# Substitutions in a nanobody designed against a 2'-5' RNA ligase family protein

The target was a 2'-5' RNA ligase family protein from Bacteroidota.

Target sequence: MARKRYYIACIPKEPLYNQIFEEQRYLQTAYGLKAMFNSPPHITLHRPFEWEEHKEDVLMQMLGSFKLNAPIDLKLNGYDGFPKRVFYIRVAPCDILNETYFMLRSHVRINLGLTNEFSNAYGFKPHITLAFRDLKPRQYDAIITEFANKVFAATFHVNELSLLKHHTVWTSIYTFGNPNTHSL

Starting nanobody, numbered sequentially along the chain: QVQLQESGGGLVQAGGSLRLSCAASGRTSGLVVMGWFRQAPGKEREFVAAINLIVDFPNYADSVKGRFTISRDNAKNTVYLQMNSLKPEDTAVYYCAAVLRNNSPSTEDYWGQGTQVTVSS

This is the structural model for those sequences.
């Protein structure tokens, strides 16, 4: 049966969603970058994985049993990069988000047989990607220079997680984890 | 707040050249990008070229790469679009655009009135 690709993320609500999207549109105009538009603005909690599409209801049901302990308020603070490869909005350290990542990692391993380990040198490092796959070193250097003294400050309120599915682009197909809901 | 004054449009034979100019004036604090968009009849406005004024970094649509060159006069908040090897499909109204970025996540876009470029076969 067909296997499709999915990932799990926090997606910001308005007005933050549009504020981040406008940053991405600026980078498109100024630098010709567009790969970030394959997803909505997001913080990744579970890296992309494959699942059998005809069992998508099982995937949603098992994710739906996961709950956040409480809503999370994340502080967004400025810009940074993984050198020459990714430009992003920084997420200030948050123990509750780290705990949520580990809880979700255990939940998906136990209930779905999925492995969510970040194998890069950075481990789990929450961030909001503004540019990545089509970002060339010359563009990265120019962006870092332009943004050296720029600020971005906002609160990212998280009360649910999103399951995204890849067709042509990534779209949210299911939200879950809201500590105040009991139904699917 | 920001005024954009365009010049240089006109009628030209295919294979010819034109040079567009755009000068920005008024309250230009926070000006980071100037560039060009175009709109053909019945079509959406599309990106052509832009230059980042902070880092002097040009960016081009794929359809004009190698034919069009954007440049700037650092002293005057003026940009130029040199359009070579023009094709009938380049026929459009060309709009100068300016992007201002203040502190915080907001941008302001300003547009010129447009200048007609017509490329005949």
């Amino acid at each position: 049966m067909a296997r499709k690709r999915y990932y799990i993320a926090c997606i910001p609500k308005e007005p933050l969603y549009n504020q981040i999207f406008e940053e991405q549109r600026y980078l498109q105009t100024a630098y010709g970058l567009k790969a970030m538009f394959n997803s909505p603005p997001h913080i990744t909690l579970h890296r992309p994985f494959e699942w059998e599409e005809h069992k998508e209801d099982v995937l949603m049901q098992m994710l739906g049993s996961f709950k956040l302990n409480a809503p999370i308020d994340l502080k967004l603070n400025g810009y940074d990069g993984f050198p020459k490869r990714v430009f992003y909005i920084r997420v200030a350290p948050c123990d509750i988000l780290n705990e949520t990542y580990f809880m979700l990692r255990s939940h998906v391993r136990i209930n779905l047989g999925l492995t969510n380990e970040f194998s890069n040198a950075y481990g789990f490092k929450p961030h909001i990607t503004l540019a990545f796959r089509d970002l060339k070193p010359r563009q990265y250097d120019a962006i870092i220079t332009e943004f050296a003294n720029k600020v971005f400050a906002a609160t990212f309120h998280v009360n649910e997680l999103s399951l995204l599915k890849h067709h042509t682009v990534w779209t949210s197909i299911y939200t879950f984890g809201n500590p105040n809901t009991h139904s699917l | 707040q920001v005024q954009l004054q365009e010049s240089g449009g006109g009628l030209v034979q295919a294979g010819g050249s034109l040079r567009l100019s755009c000068a920005a004036s008024g309250r230009t604090s926070g000006l980071v990008v100037m560039g060009w968009f175009r709109q053909a009849p019945g079509k959406e406005r599309e990106f052509v070229a832009a230059i980042n004024l902070i880092v002097d970094f040009p960016n081009y649509a794929d359809s004009v790469k190698g034919r069009f060159t954007i440049s700037r006069d650092n002293a005057k908040n003026t940009v130029y679009l040199q359009m070579n090897s023009l094709k009938p499909e380049d026929t459009a109204v060309y709009y100068c655009a300016a992007v201002l970025r203040n502190n915080s996540p907001s941008t302001e876009d300003y547009w010129g009135q447009g200048t007609q470029v017509t490329v005949s076969s």

All structures and binding changes described here were predicted by computation, and none was observed in an experiment.

## Step 1: Val99 to Pro

With Val99 changed to Pro in CDR3, the binder was predicted to bind the target far less readily than the starting design, the first incumbent. The valine had rested against the target's Tyr26, a helix residue with a broad aromatic face. The proline variant could not be placed reliably on the target, so its contacts were unknown. Proline restricts the backbone and removes an amide hydrogen, and it may have both distorted the loop and spoiled the fit against the ring. The valine was kept.

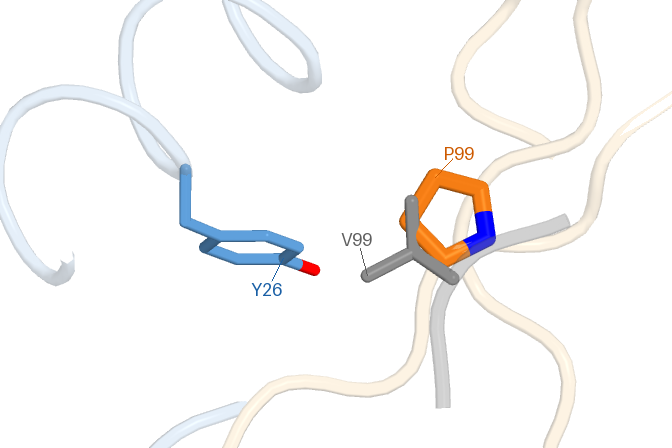
Val99 to Pro beside the target's Tyr26, with the old side chain in gray, the new one in orange and the target in blue. Throughout, dashed lines are the polar contacts of just the one model drawn; the text goes by what most predictions agree on, which may be fewer bonds.

## Step 2: Asn52 to Lys

With Lys in place of Asn52 in CDR2, predicted binding was much worse. The asparagine had formed hydrogen bonds to the target's Tyr26, Tyr31 and Glu146, whereas the variant had no dependable binding arrangement. Lysine might seem a good partner for a glutamate, but it is long and can only donate hydrogen bonds. It probably could not replace a short amide that both donates and accepts. The incumbent stood.

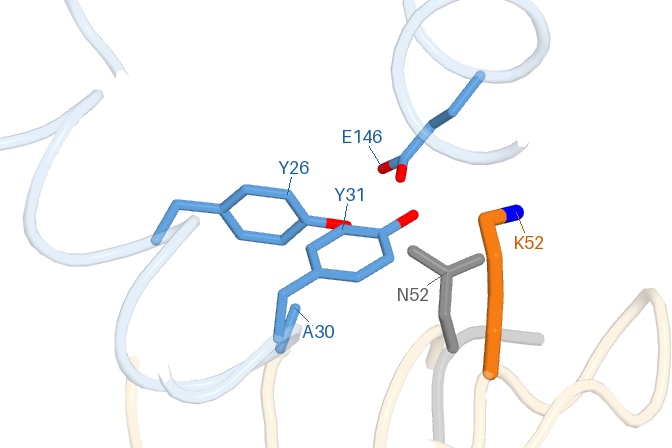
Asn52 to Lys, with the target's Tyr26, Ala30, Tyr31 and Glu146.

## Step 3: Asn52 to Met

When introduced into the binder, Asn52 to Met severely impaired modelled binding. Again, no trustworthy complex emerged. Methionine is uncharged but offers little to the tyrosine hydroxyls and the carboxylate that the asparagine had engaged. Together, the lysine and methionine results suggested that this site needed a compact polar group, and Asn52 stayed.

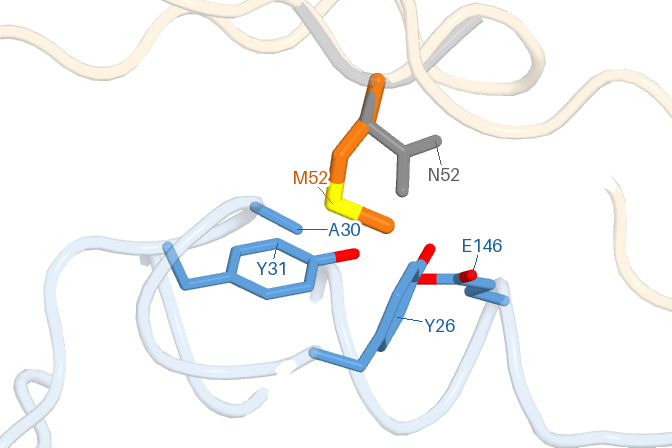
Asn52 to Met, laid onto the earlier design's pose, with the target's Tyr26, Ala30, Tyr31 and Glu146.

## Step 4: Val99 to Phe

Val99 to Phe sent predicted binding far below that of the incumbent. The valine's contact with the target's Tyr26 gave way to a complex too uncertain to interpret. Aromatic rings often pack well together, but only where there is room, and phenylalanine was probably too bulky for a space that suited valine. The substitution was dropped.

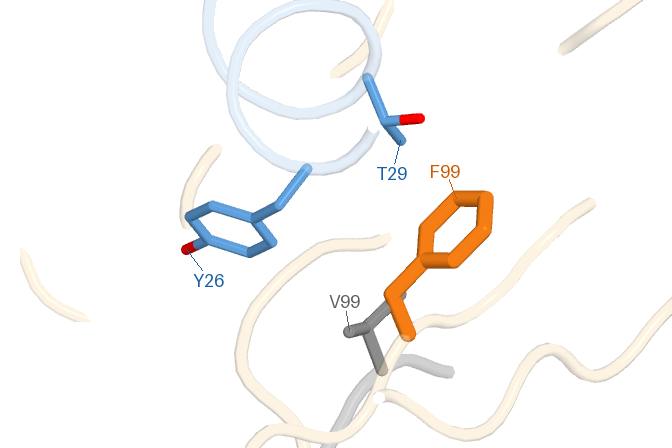
Val99 to Phe, with the target's Tyr26 and Thr29.

## Step 5: Phe57 to Leu and Arg101 to Lys

Predicted affinity was badly compromised by the pair Phe57 to Leu and Arg101 to Lys. In CDR2, Phe57 had lain against the target's Tyr31, Arg138, Gln139 and Ala142. In CDR3, Arg101 had formed a salt bridge with the target's Glu23 and leaned on Tyr26. The variant found no convincing placement.

Both substitutions looked conservative, yet leucine lacks the flat ring of phenylalanine, and lysine keeps the charge of arginine without its planar guanidinium group. Because they were made together, the loss could not be assigned to either. Neither was retained.

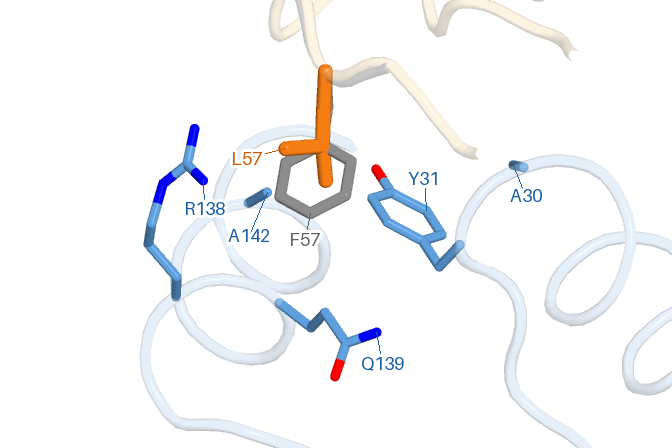
Phe57 to Leu, laid onto the earlier design's pose, with the target's Ala30, Tyr31, Arg138, Gln139 and Ala142.

## Step 6: Val99 to Ala

Carrying Val99 to Ala, the binder was expected to bind much less readily. Its position on the target was left unresolved. Alanine is unlikely to cause a clash, but it lacks the branching methyl groups with which valine could reach the target's Tyr26. Too little side chain thus appeared to be as harmful as too much, and the incumbent remained.

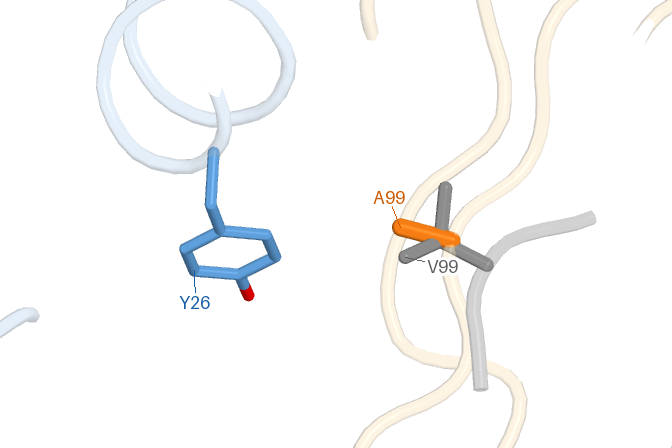
Val99 to Ala, with the target's Tyr26.

## Step 7: Val99 to Arg

With Arg substituted for Val99, the binder was predicted to bind far worse. A long, charged side chain replaced a compact nonpolar one beside the target's Tyr26, and no credible complex resulted. Proline, phenylalanine, alanine and arginine differ widely, so their shared outcome suggested a close requirement for the size and shape of valine. Val99 was retained.

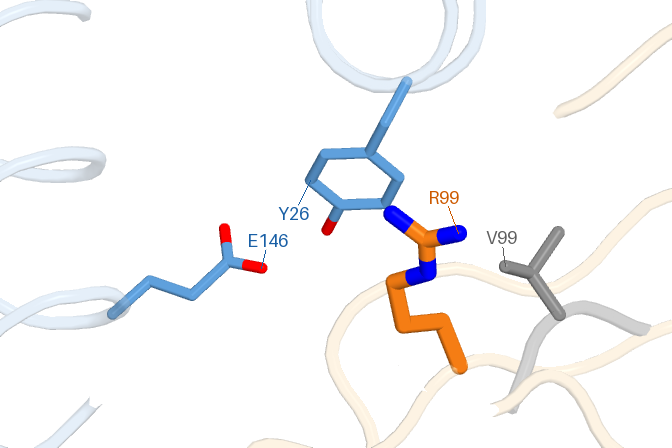
Val99 to Arg, with the target's Tyr26 and Glu146.

## Step 8: Val32 to Asn

Introducing Val32 to Asn in CDR1 had essentially no effect on computed binding. The valine had simply packed against the target's Tyr26. Asparagine preserved that packing and added hydrogen bonds to Tyr26 and Glu146. Polar groups must give up their bonds to water on entering an interface, and that cost may have cancelled the gain. The incumbent was not replaced.

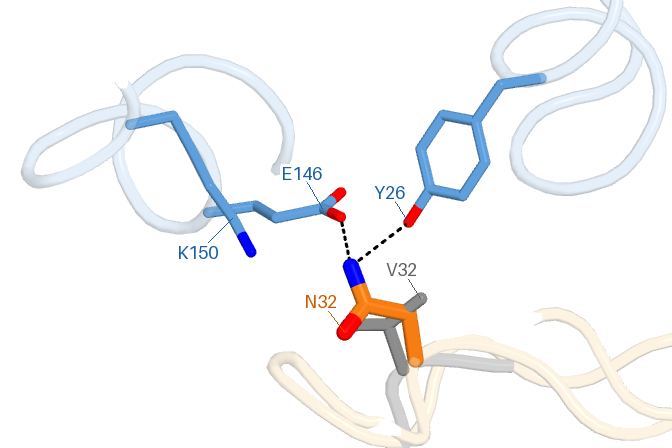
Val32 to Asn, with the target's Tyr26, Glu146 and Lys150.

## Step 9: Phe57 to Thr

Phe57 to Thr lowered predicted binding sharply relative to the incumbent. The ring had spanned the target's Tyr31 and the helical stretch bearing Arg138, Gln139 and Ala142, and without it the binder had no well-defined seat. Threonine was probably too small and polar to cover that surface. This single substitution showed that position 57 was sensitive in its own right, although it did not settle the part played by leucine in step 5. Phe57 was kept.

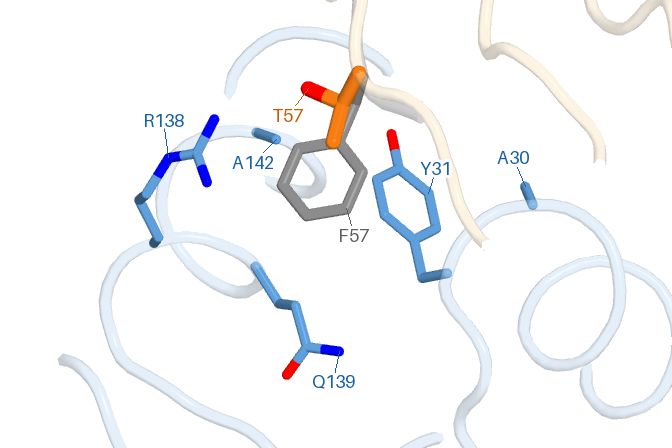
Phe57 to Thr, laid onto the earlier design's pose, with the target's Ala30, Tyr31, Arg138, Gln139 and Ala142.

## Step 10: Val32 to Ser

Predicted affinity improved with Val32 to Ser. Like valine, serine packed against the target's Tyr26, but it also formed a hydrogen bond to that residue. Elsewhere, the binder's Val33 gained contact with the target's Ala30, and its Arg101 with the target's Phe147.

Asparagine had also bonded to Tyr26 without benefit, so the hydrogen bond alone was an incomplete explanation. The smaller serine may have supplied a polar partner while letting neighbouring residues settle closer. The Ser32 design became the incumbent.

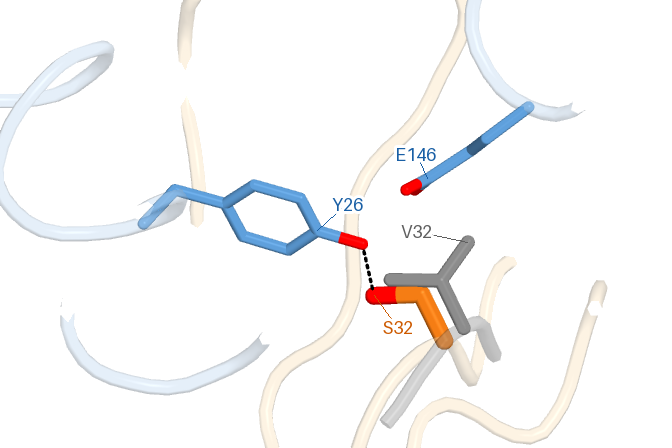
Val32 to Ser, with the target's Tyr26 and Glu146.

## Step 11: Asn102 to Ala

With Asn102 changed to Ala in CDR3, the binder was predicted to bind about as before. The asparagine had made no persistent contact with the target. In the variant, the backbones of Ala102 and its neighbour Arg101 formed hydrogen bonds to Lys150 in a target loop. Such bonds to a flexible lysine may be worth little when water can take their place. The substitution was not carried forward.

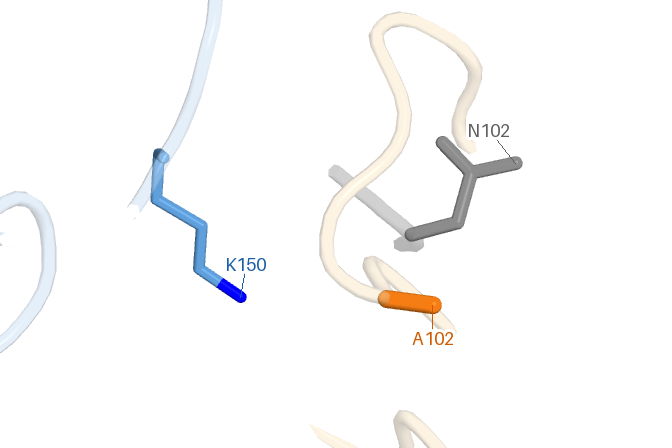
Asn102 to Ala, with the target's Lys150.

## Step 12: Ser32 to Val and Asn103 to Asp

With Ser32 to Val and Asn103 to Asp both in place, modelled binding was worse than the incumbent's. Restoring valine removed the hydrogen bond to the target's Tyr26 while preserving the packing, and the binder's Arg101 lost its contact with Phe147. In CDR3, Asn103 had only grazed the target's Asn149, Lys150 and Val151, and aspartate made no lasting contact despite the nearby lysine.

Undoing the gain of step 10 could plausibly account for the decline, but the aspartate was not tested alone. The incumbent kept Ser32 and Asn103.

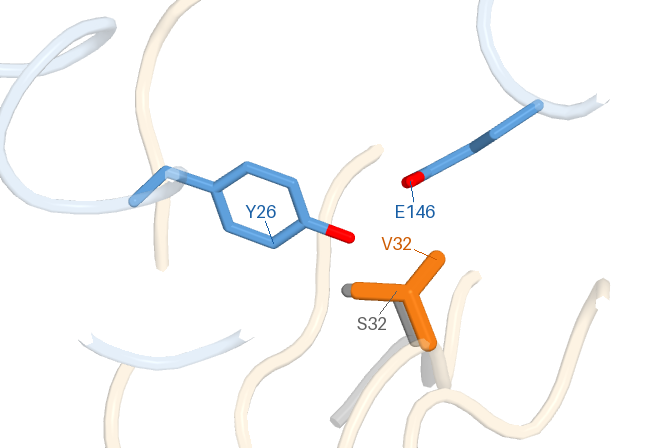
Ser32 to Val, with the target's Tyr26 and Glu146.

## Step 13: Thr107 to Val

When introduced into CDR3, Thr107 to Val improved predicted binding. Threonine had brushed the target's Glu22 and Tyr26, and valine made similarly faint contact with Glu23 and Tyr26. The two side chains have nearly the same shape, with a methyl group replacing the hydroxyl. A less polar group may have suited the edge of the tyrosine, but the contacts did not explain the gain. Val107 joined Ser32 in the new incumbent.

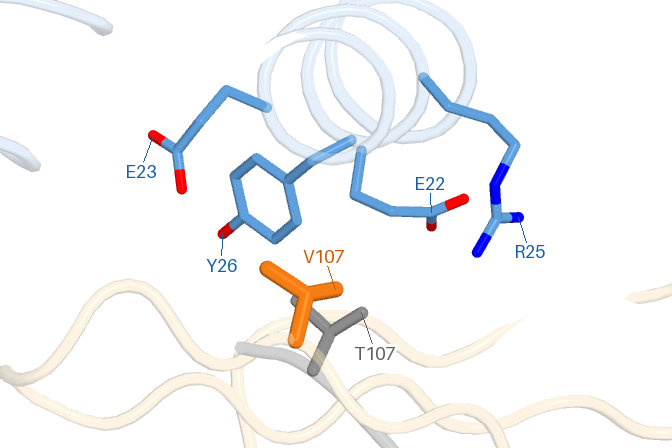
Thr107 to Val, with the target's Glu22, Glu23, Arg25 and Tyr26.

## Step 14: Ile54 to His

Ile54 to His in CDR2 brought predicted binding well below the incumbent's, by a large margin. Histidine packed against the target's Glu146, as isoleucine had. However, the binder's Val55 lost its contact with Glu146, and its Asn59 no longer packed against the target's Ala30. The rigid, polar ring may have shifted CDR2, preserving its own contact at the expense of others along the loop. Ile54 stayed.

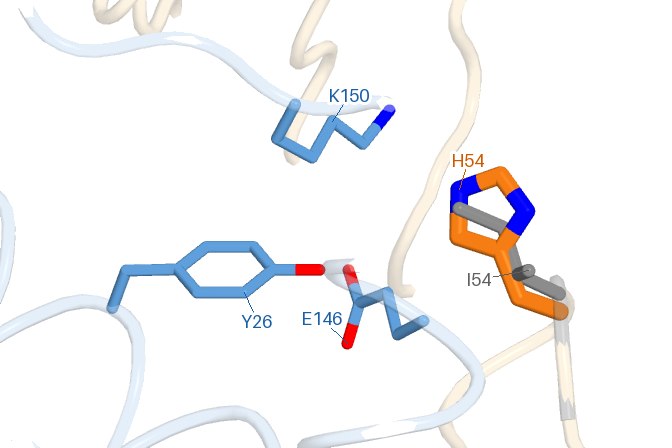
Ile54 to His, with the target's Tyr26, Glu146 and Lys150.

## Step 15: Pro105 to Gly and Val107 to Tyr

Predicted affinity was improved by the combination of Pro105 to Gly and Val107 to Tyr in CDR3. Proline had packed against the target's Phe152, whereas glycine only skimmed Glu23. At position 107, the faint contacts of valine gave way to a tyrosine lying against the target's Glu22, Glu23 and Tyr26 and hydrogen bonding to Glu23.

The binder's Arg101 also changed partners. It left the target's Tyr26 and Phe147, packed against Lys150 despite their like charges, and formed a hydrogen bond to the backbone of Val151. Tyrosine suited a helix face offering both packing surface and a carboxylate, and glycine may have freed the loop to accommodate it, but their contributions were not separated. Both entered the incumbent.

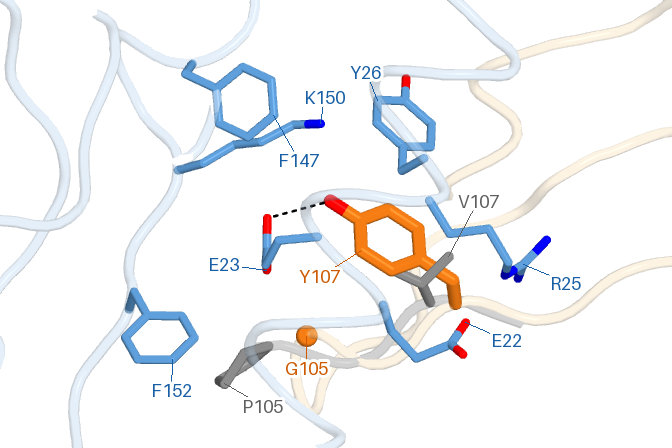
Val107 to Tyr and Pro105 to Gly, with target residues including Glu22, Glu23, Tyr26, Lys150 and Phe152.

## Step 16: Arg101 to Leu

Bearing Arg101 to Leu, the binder was expected to bind about as readily as the incumbent. Arginine had formed a salt bridge with the target's Glu23 and hydrogen bonds to Tyr79 and the backbone of Val151. Leucine kept only the packing against Lys150, while the binder's Tyr107 gained a hydrogen bond to that lysine. This new bond, together with relief from neighbouring positive charges, may have offset the losses. The salt bridge appeared dispensable in this design, but with no gain from the change, Arg101 remained.

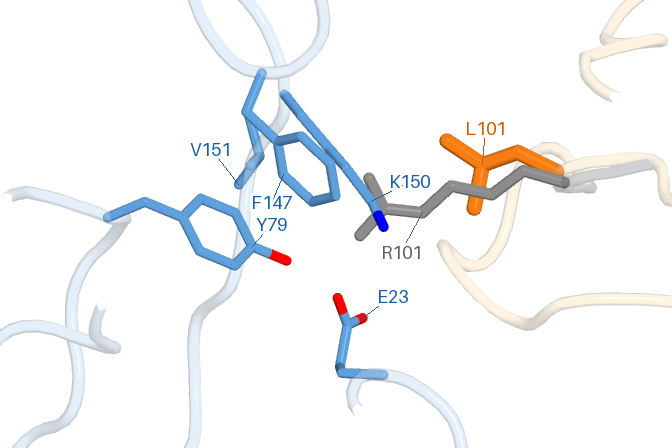
Arg101 to Leu, with the target's Glu23, Tyr79, Phe147, Lys150 and Val151.

## Step 17: Asn102 to Thr

With Thr in place of Asn102, predicted binding was about the same. Neither side chain held a stable contact with the target, consistent with the tolerance of alanine here. The hydrogen bond from the binder's Ser32 to the target's Tyr26 disappeared without an evident penalty, a further hint that this bond was not the whole benefit of serine. The incumbent was unchanged.

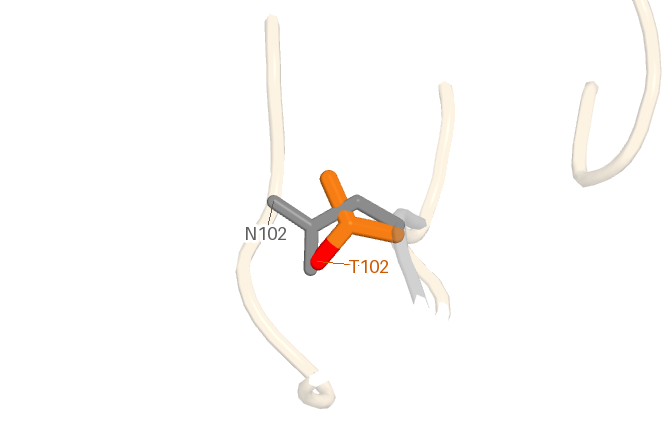
Asn102 to Thr, with no target residue close enough to be drawn.

## The final design

The best design overall was the incumbent from step 15, which carried Val32 to Ser, Pro105 to Gly and Thr107 to Tyr, the last by way of valine. It was predicted to bind far better than the starting nanobody, and its interface was modelled with confidence.

Final sequence: QVQLQESGGGLVQAGGSLRLSCAASGRTSGLSVMGWFRQAPGKEREFVAAINLIVDFPNYADSVKGRFTISRDNAKNTVYLQMNSLKPEDTAVYYCAAVLRNNSGSYEDYWGQGTQVTVSS

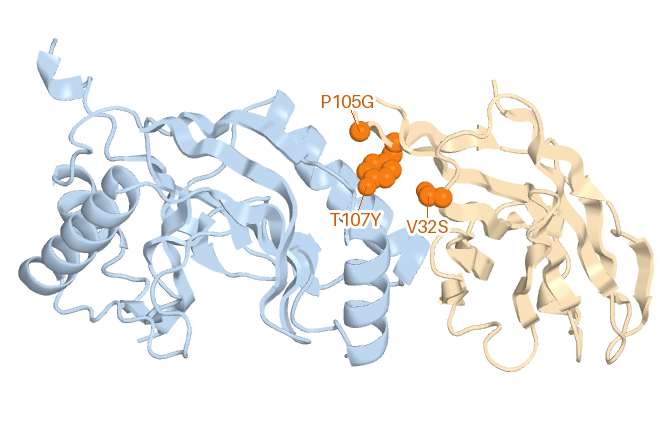
The whole final complex, with the target in pale blue, the binder in pale orange and the side chains that differ from the start as orange spheres.

## What the target wanted from a binder

The predictions favored a close fit around the target's Tyr26 and the neighbouring helical surface at Tyr31 and Glu146. On the binder, this meant a compact, branched valine at position 99, a short amide at 52 and an aromatic ring at 57. Isoleucine was preferred at 54, and the small, polar serine at 32. The binder's Val33, Val55 and Asn59 added contacts, and its Asp109 formed a salt bridge with the target's Arg25, but these positions were never varied.

Further along CDR3, the predictions favored tyrosine at 107 together with glycine at 105, placing a ring and a hydroxyl against the target's Glu22, Glu23 and Tyr26. Position 102 was tolerant, and 101 accepted leucine in the final design.

The changes to avoid, by the same predictions, were shrinking, enlarging or constraining Val99, putting long side chains at 52, removing the ring at 57 and placing histidine at 54. Added hydrogen bonds did not by themselves raise predicted affinity, so a new polar contact was best judged together with the fit of the residues around it.